Researcher: The target is an archaeal ACT domain-containing protein.

Target sequence: MEKSYIIKQISIFSENRPGRLAAIASALRDAKINIFAFSIAEANGFGVVRALVDRPEDAHRTLTDLGFRVSFTEVIGVKMRDEPGGLSEIASVLGDAGVNIEYAYAYSGKDGAVLIVRVDQVEDAVRQLLDHGGELLKASLFR

Starting minibinder: MPDPADIDEIREEEFDTPEEALDRLGEALRYLNRQPGVVLVVAGVDPYDGKYHLIVLIFFEKEN

Modeller: Every structure and binding effect described here is a computational prediction, not a measurement.

Researcher: Is this binder improved by L25M and V39E?

Modeller: It appears so in the predictions, and this candidate becomes the current lead. On the binder's helix, methionine rests against target L87 as leucine does, while E39 on its second strand only grazes target G109 and K110. Binder N33 loses its hydrogen bond to target S108 and meets G109. Glutamate may suit the nearby lysine's positive charge, but neither swap can be credited alone.

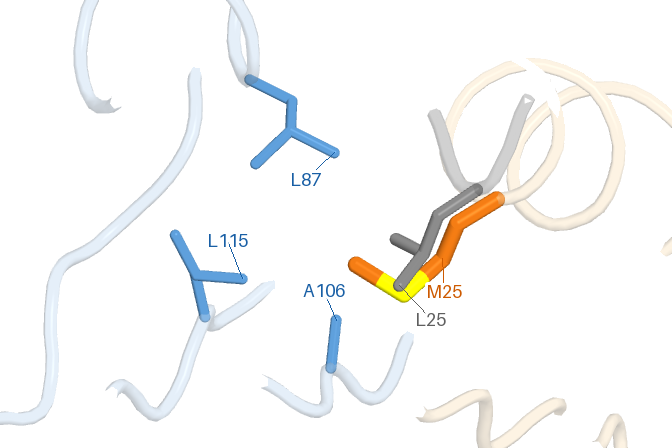
L25M near target L87, A106 and L115, with the old side chain gray, the new one orange and target residues blue. In every panel, a dashed line is a polar contact in that particular model; some don't hold up in repeat predictions, and the text doesn't count them.

Researcher: Is binding lost with I7N and E12K?

Modeller: Yes, predicted binding declines. Binder I7, in a loop, lies against target F38, whereas the polar asparagine finds no lasting partner. K12 on the binder's first strand gains a salt bridge to target E42. The lost hydrophobic contact may outweigh that gain.

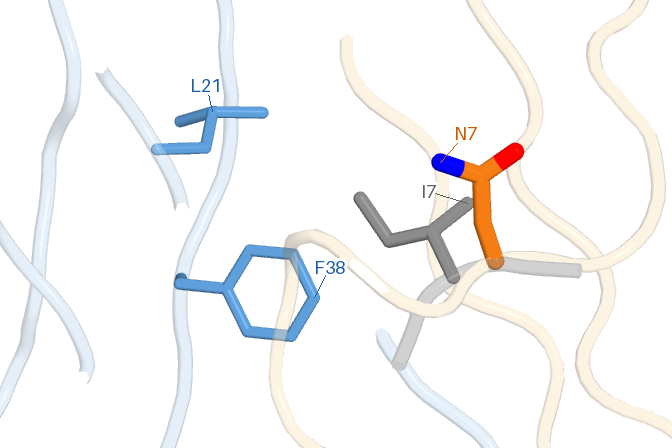
I7N with target L21 and F38.

Researcher: Does F59I reduce binding to the target?

Modeller: Yes, it is predicted to. F59 on the binder's third strand meets the ring of target F38, and the smaller isoleucine loses that contact. Binder V42 picks up contact with the same ring, but apparently cannot replace what the aromatic side chain provides.

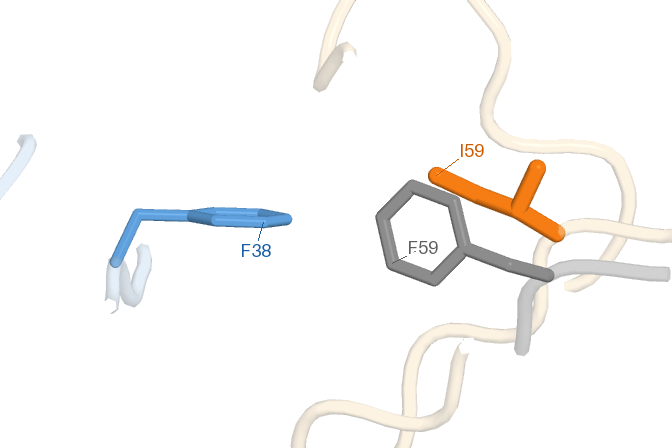
F59I with target F38.

Researcher: Is the candidate with L29H and N33R predicted to improve on the current lead?

Modeller: No, it is a step backward. On the binder's helix, H29 extends leucine's contact with target S108 to A106 and Y107, while R33 trades contact with target G109 for a salt bridge to D82. However, binder V41 loses its backbone hydrogen bond to target S108. The new side chains may be disturbing the pairing of binder and target strands.

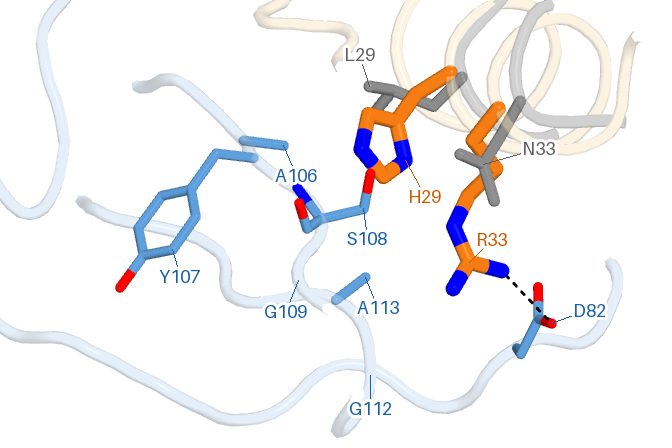
L29H and N33R among target D82, A106, Y107, S108 and G109.

Researcher: Is binding enhanced by N33R together with P47V?

Modeller: No, modelled binding is diminished. Binder R33 now hydrogen-bonds to target S108, but again lacks asparagine's contact with G109. On the binder's second strand, P47 brushes target E102 and Y103, while valine makes no stable contact. Arginine is common to both setbacks, though these small contact changes don't settle the cause.

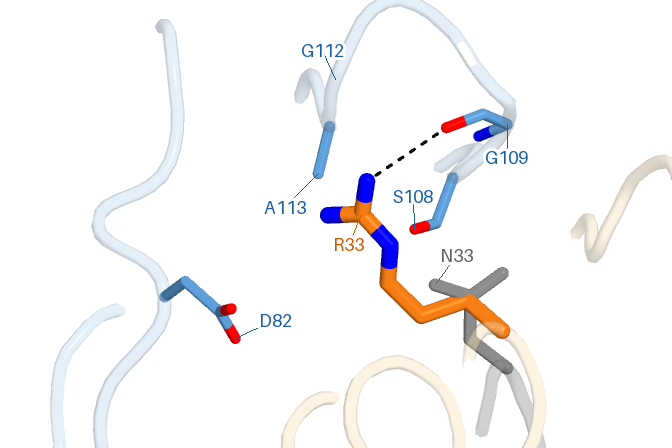
N33R near target D82, S108 and G109.

Researcher: Is the binder improved by V42L and P47Y?

Modeller: It appears not; predicted binding worsens sharply. In the current lead, binder V42 sits lightly beside target F38, A106 and Y107, and binder P47 beside target E102 and Y103. The candidate has no reliable bound arrangement, so its contacts cannot be read. Larger side chains may crowd the strand that pairs with the target.

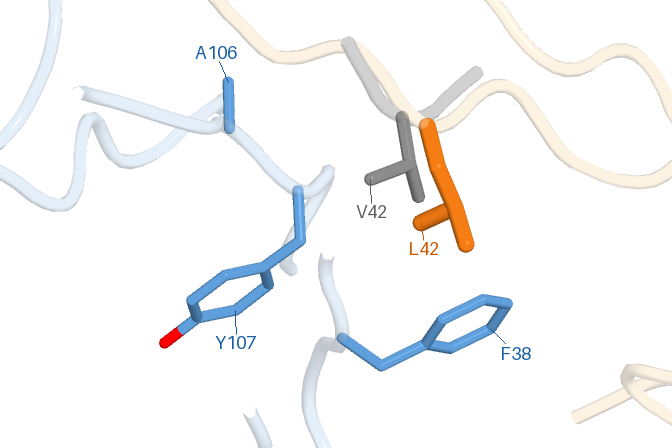
V42L with target F38, A106 and Y107.

Researcher: Is binding lost with V38W?

Modeller: Yes, computed binding declines. At this binder loop position, valine skims target K110 and tryptophan only skims S108. Binder L29 and N33 lose their packing against target S108, and N33 also leaves G109, although it gains a hydrogen bond to S108. The large ring seems to unsettle its neighbours while adding little itself.

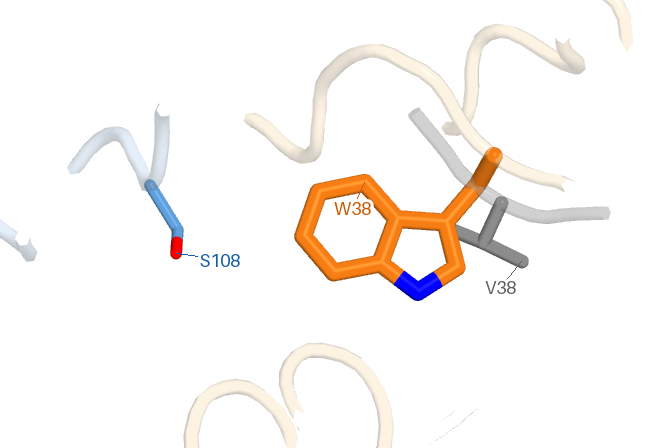
V38W with target S108.

Researcher: Do M1Q and V41F reduce binding?

Modeller: Yes, the predicted reduction is large. Binder M1 lies across a hydrophobic patch of target I35, F36, A37, F38 and Y107, and binder V41 bonds backbone to backbone with target S108. After the swaps, the binder cannot be placed with confidence. Glutamine may suit that patch poorly, or phenylalanine may obstruct the strand pairing.

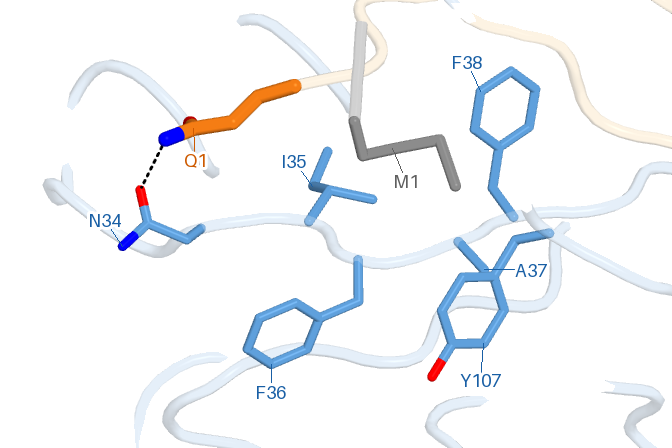
M1Q beside target I35, F36, A37, F38 and Y107.

Researcher: Would L29H with R30K be an improvement on the current lead?

Modeller: No, it is predicted to be a step backward. Binder H29 adds hydrogen bonds to target S108 and the backbone of A106. Next along the helix, R30 leans on target E83 and P84, whereas lysine hardly reaches P84. That loss may matter, and since both histidine candidates fall behind, burying a polar ring here may cost more than its bonds repay.

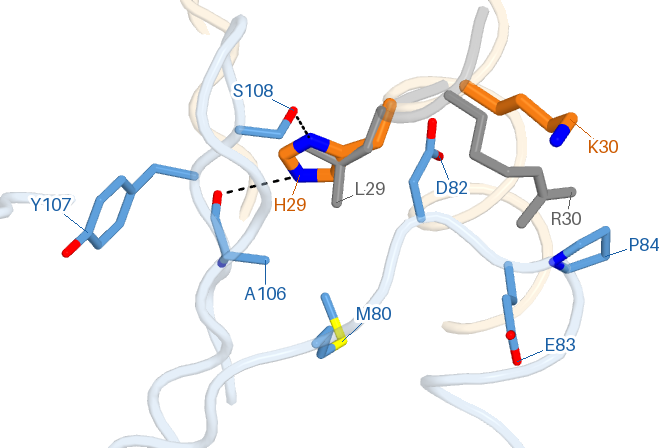
L29H and R30K with target E83, P84, A106, Y107 and S108.

Researcher: Is binding to the target enhanced by R30Y?

Modeller: Yes, predicted binding is enhanced, and this swap joins the current lead. Tyrosine keeps arginine's contacts with target E83 and P84 and adds D82. Its flat ring probably covers this loop better, as aromatic rings often fit well against proline. Binder M25 also gains contact with target Y105 and A106, and binder D23 hydrogen-bonds to target S88.

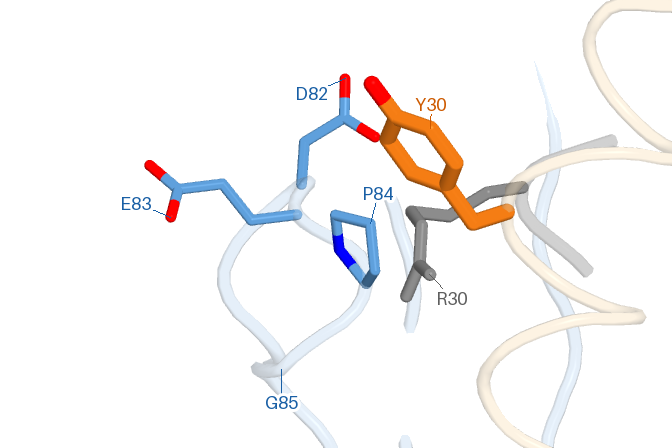
R30Y beside target D82, E83, P84 and G85.

Researcher: Is the binder improved by D3Y and G44I?

Modeller: It appears not; modelled binding is far worse. In the binder's opening loop, Y3 touches target A25 and R29 but gives up aspartate's salt bridge to R29. On the pairing strand, G44 lies just within reach of target A104 and Y105, and isoleucine puts a branched side chain against S39 and Y105. Binder M1 and P4 also lose some contacts. The missing charge, crowding at the strand, or both could be responsible.

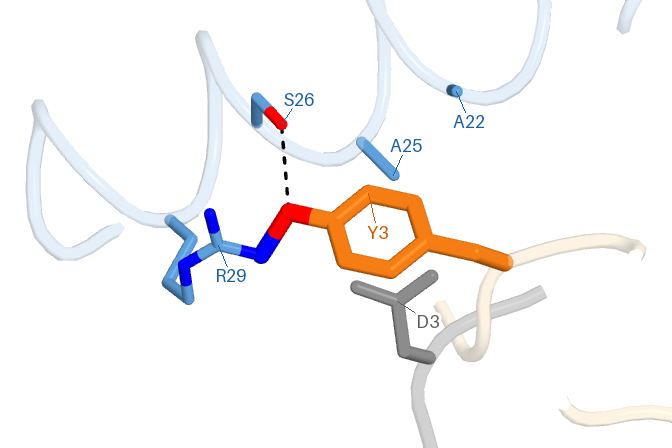
D3Y near target A22, A25, S26 and R29, with the old binder laid onto the new pose.

Researcher: Is binding lost with D3E and V42W?

Modeller: Yes, predicted binding declines steeply. Binder E3 keeps the salt bridge to target R29, and W42 presses on target F38 and Y107, which valine only grazes. Yet binder P4, L22 and M25 lose contact with target I35, L87 and Y105, respectively. With the charge preserved, tryptophan's bulk is the likelier cause, consistent with the V42L candidate, though neither swap is isolated.

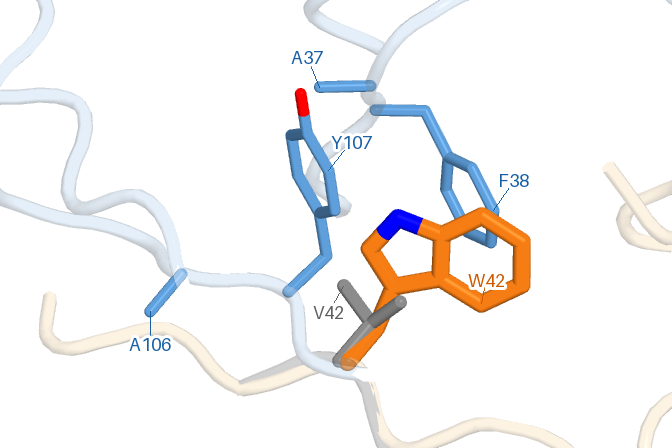
V42W among target A37, F38, A106 and Y107.

Researcher: Do V45I and L57Y reduce binding?

Modeller: Yes, they reduce it in the predictions. Binder I45 retains valine's backbone hydrogen bond to target A104. On the binder's third strand, L57 spans target F38 and I40, while tyrosine contacts only I40. Leucine may fit this hydrophobic surface better, although binder M1, M25 and L29 also lose contacts, and either swap could contribute.

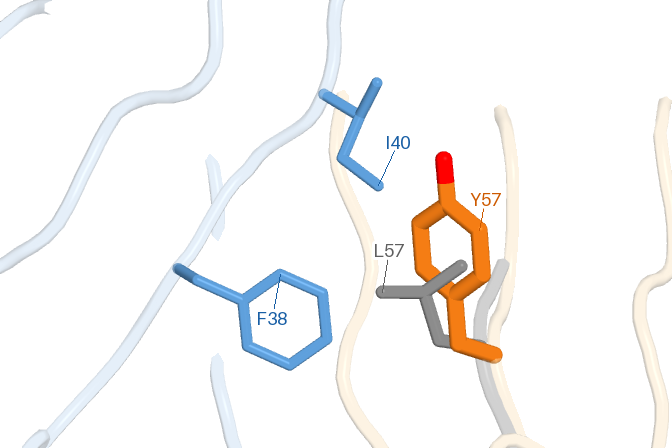
L57Y with target F38 and I40.

Researcher: Is the candidate with P4I and I55V expected to beat the current lead?

Modeller: No, it is predicted to fall behind. Binder P4 nestles among target L21, A25, I35 and F38, and isoleucine keeps only A25 and F38. On the binder's third strand, shortening I55 to valine leaves it scarcely in reach of target I40. Both swaps thin the hydrophobic contact, which plausibly explains the result.

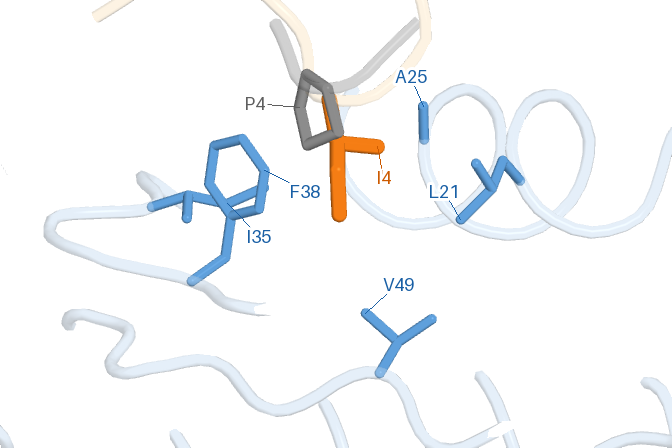
P4I among target L21, A25, I35 and F38.

Researcher: Is binding enhanced by A5R and G44E?

Modeller: No, predicted binding is greatly diminished. Binder A5 sits against target A22, and binder G44 lies near target A104 and Y105. No dependable complex emerges with the long, charged replacements. Taken with the G44I candidate, this suggests little room at binder position 44, though each result includes another swap.

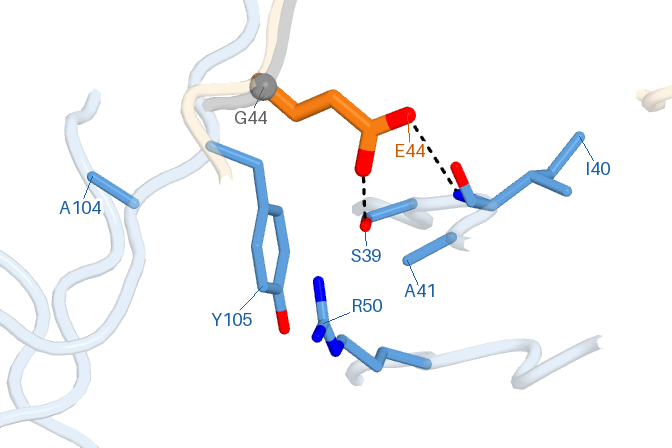
G44E near target S39, R50, A104 and Y105.

Researcher: Is the binder improved by E12R and L40I?

Modeller: It appears so; computed binding improves, and both swaps enter the current lead. Binder E12 has no lasting partner, whereas arginine forms a salt bridge with target E42. Binder I40 sits more loosely against target S108 than leucine does, while binder L29 gains a backbone hydrogen bond to that serine and binder I55 meets target E42. Replacing a like charge with an opposite one is a reasonable explanation, but the strand swap may contribute too.

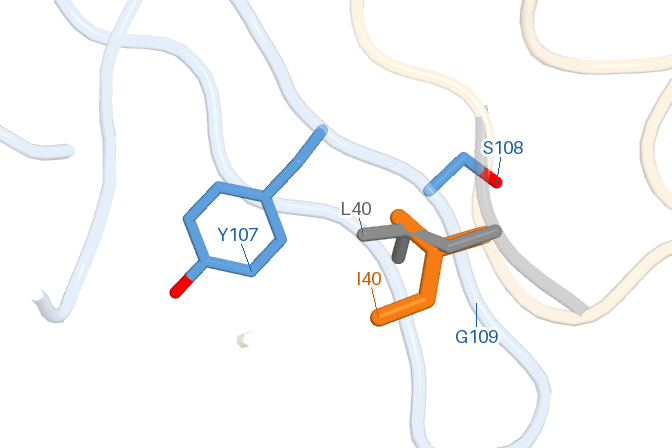
L40I with target Y107, S108 and G109.

Researcher: Is binding lost with A5I and R12K?

Modeller: Yes, it is predicted to decline. Binder I5 still touches target A22, and binder K12 keeps the salt bridge to target E42, so the contacts don't explain the result. Both candidates carrying K12 fall behind, suggesting that this bridge alone is no guarantee of a gain.

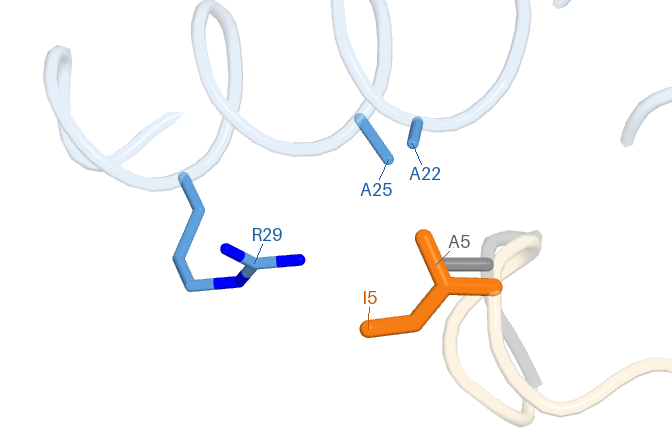
A5I beside target A22, A25 and R29.

Researcher: Does I55Y reduce binding to the target?

Modeller: Yes, it reduces modelled binding. In the current lead, binder I55 rests against target E42. Tyrosine instead contacts target S39 and I40 and hydrogen-bonds to S39. That bond may not repay the cost of accommodating a larger, more polar group. Since the valine candidate also falls behind, isoleucine may be close to the preferred size.

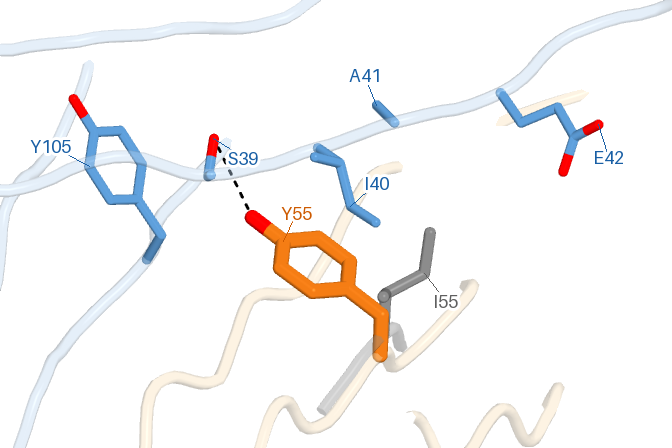
I55Y with target S39, I40 and E42.

Researcher: Are P18L and D23E predicted to improve on the current lead?

Modeller: Yes, they are an improvement, and both are kept. On the binder's helix, P18 has no stable target contact, while leucine reaches target I101. Binder D23 only brushes target S88, and glutamate has no steady partner. The added hydrophobic contact may help, and both new residues generally favor helices, but their effects cannot be separated.

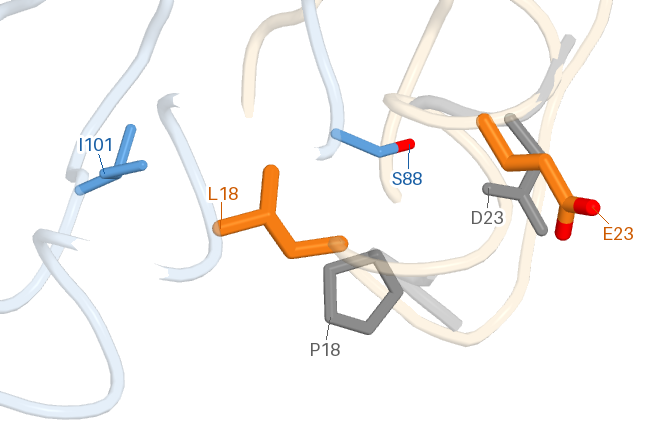
P18L and D23E with target S88 and I101.

Researcher: Which design is best overall?

Modeller: That candidate, which carries E12R, P18L, D23E, L25M, R30Y, V39E and L40I. It is predicted to bind far better than the starting design, and its interface is modelled with confidence.

Final sequence: MPDPADIDEIRREEFDTLEEALERMGEALYYLNRQPGVEIVVAGVDPYDGKYHLIVLIFFEKEN

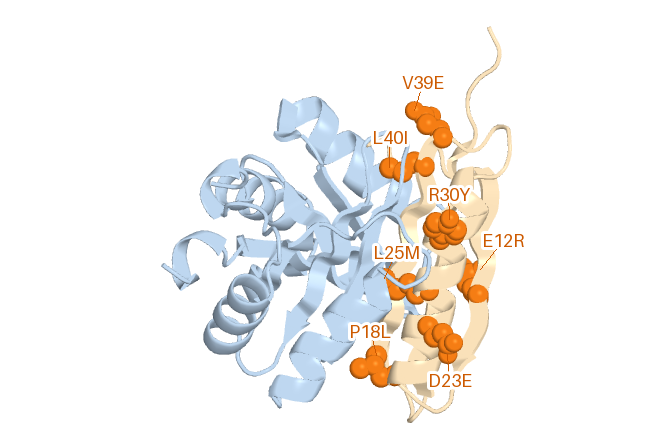
The whole final complex, with the target pale blue, the binder pale orange and side chains that differ from the start as orange spheres.

Researcher: What does this target want from a binder?

Modeller: The predictions favor a paired strand at the centre, with binder V41, A43 and V45 making backbone hydrogen bonds to target S108, A106 and A104. Compact residues seem to suit it, particularly valine at binder positions 41 and 42 and glycine at 44. Every large setback includes a bigger side chain at one of those positions, though always alongside another swap.

On one side, they favor hydrophobic cover around target F38, supplied by binder M1, P4, V42, L57 and an aromatic F59, with a medium-sized I55 nearby. On the other, the binder's helix offers nonpolar side chains: L18 to target I101, L22 and M25 to target L87, and L29 to target A106 through S108. Binder Y30 adds a ring against the target's D82 to P84 loop, the only gain traced to a single swap.

Around these, the favored design matches charges, pairing binder D3, R12, R34, D46 and E61 with target R29, E42, D82, R50 and K110, respectively. Binder N33 and Y48 hydrogen-bond to the target backbone at G109 and N44.

The predictions argue against crowding the paired strand, uncovering target F38, or placing large rings at binder positions 38 and 55. Candidates with histidine at binder position 29 or arginine at 33 also fare worse. An extra hydrogen bond or salt bridge seems a poor trade when it costs backbone pairing or close hydrophobic fit.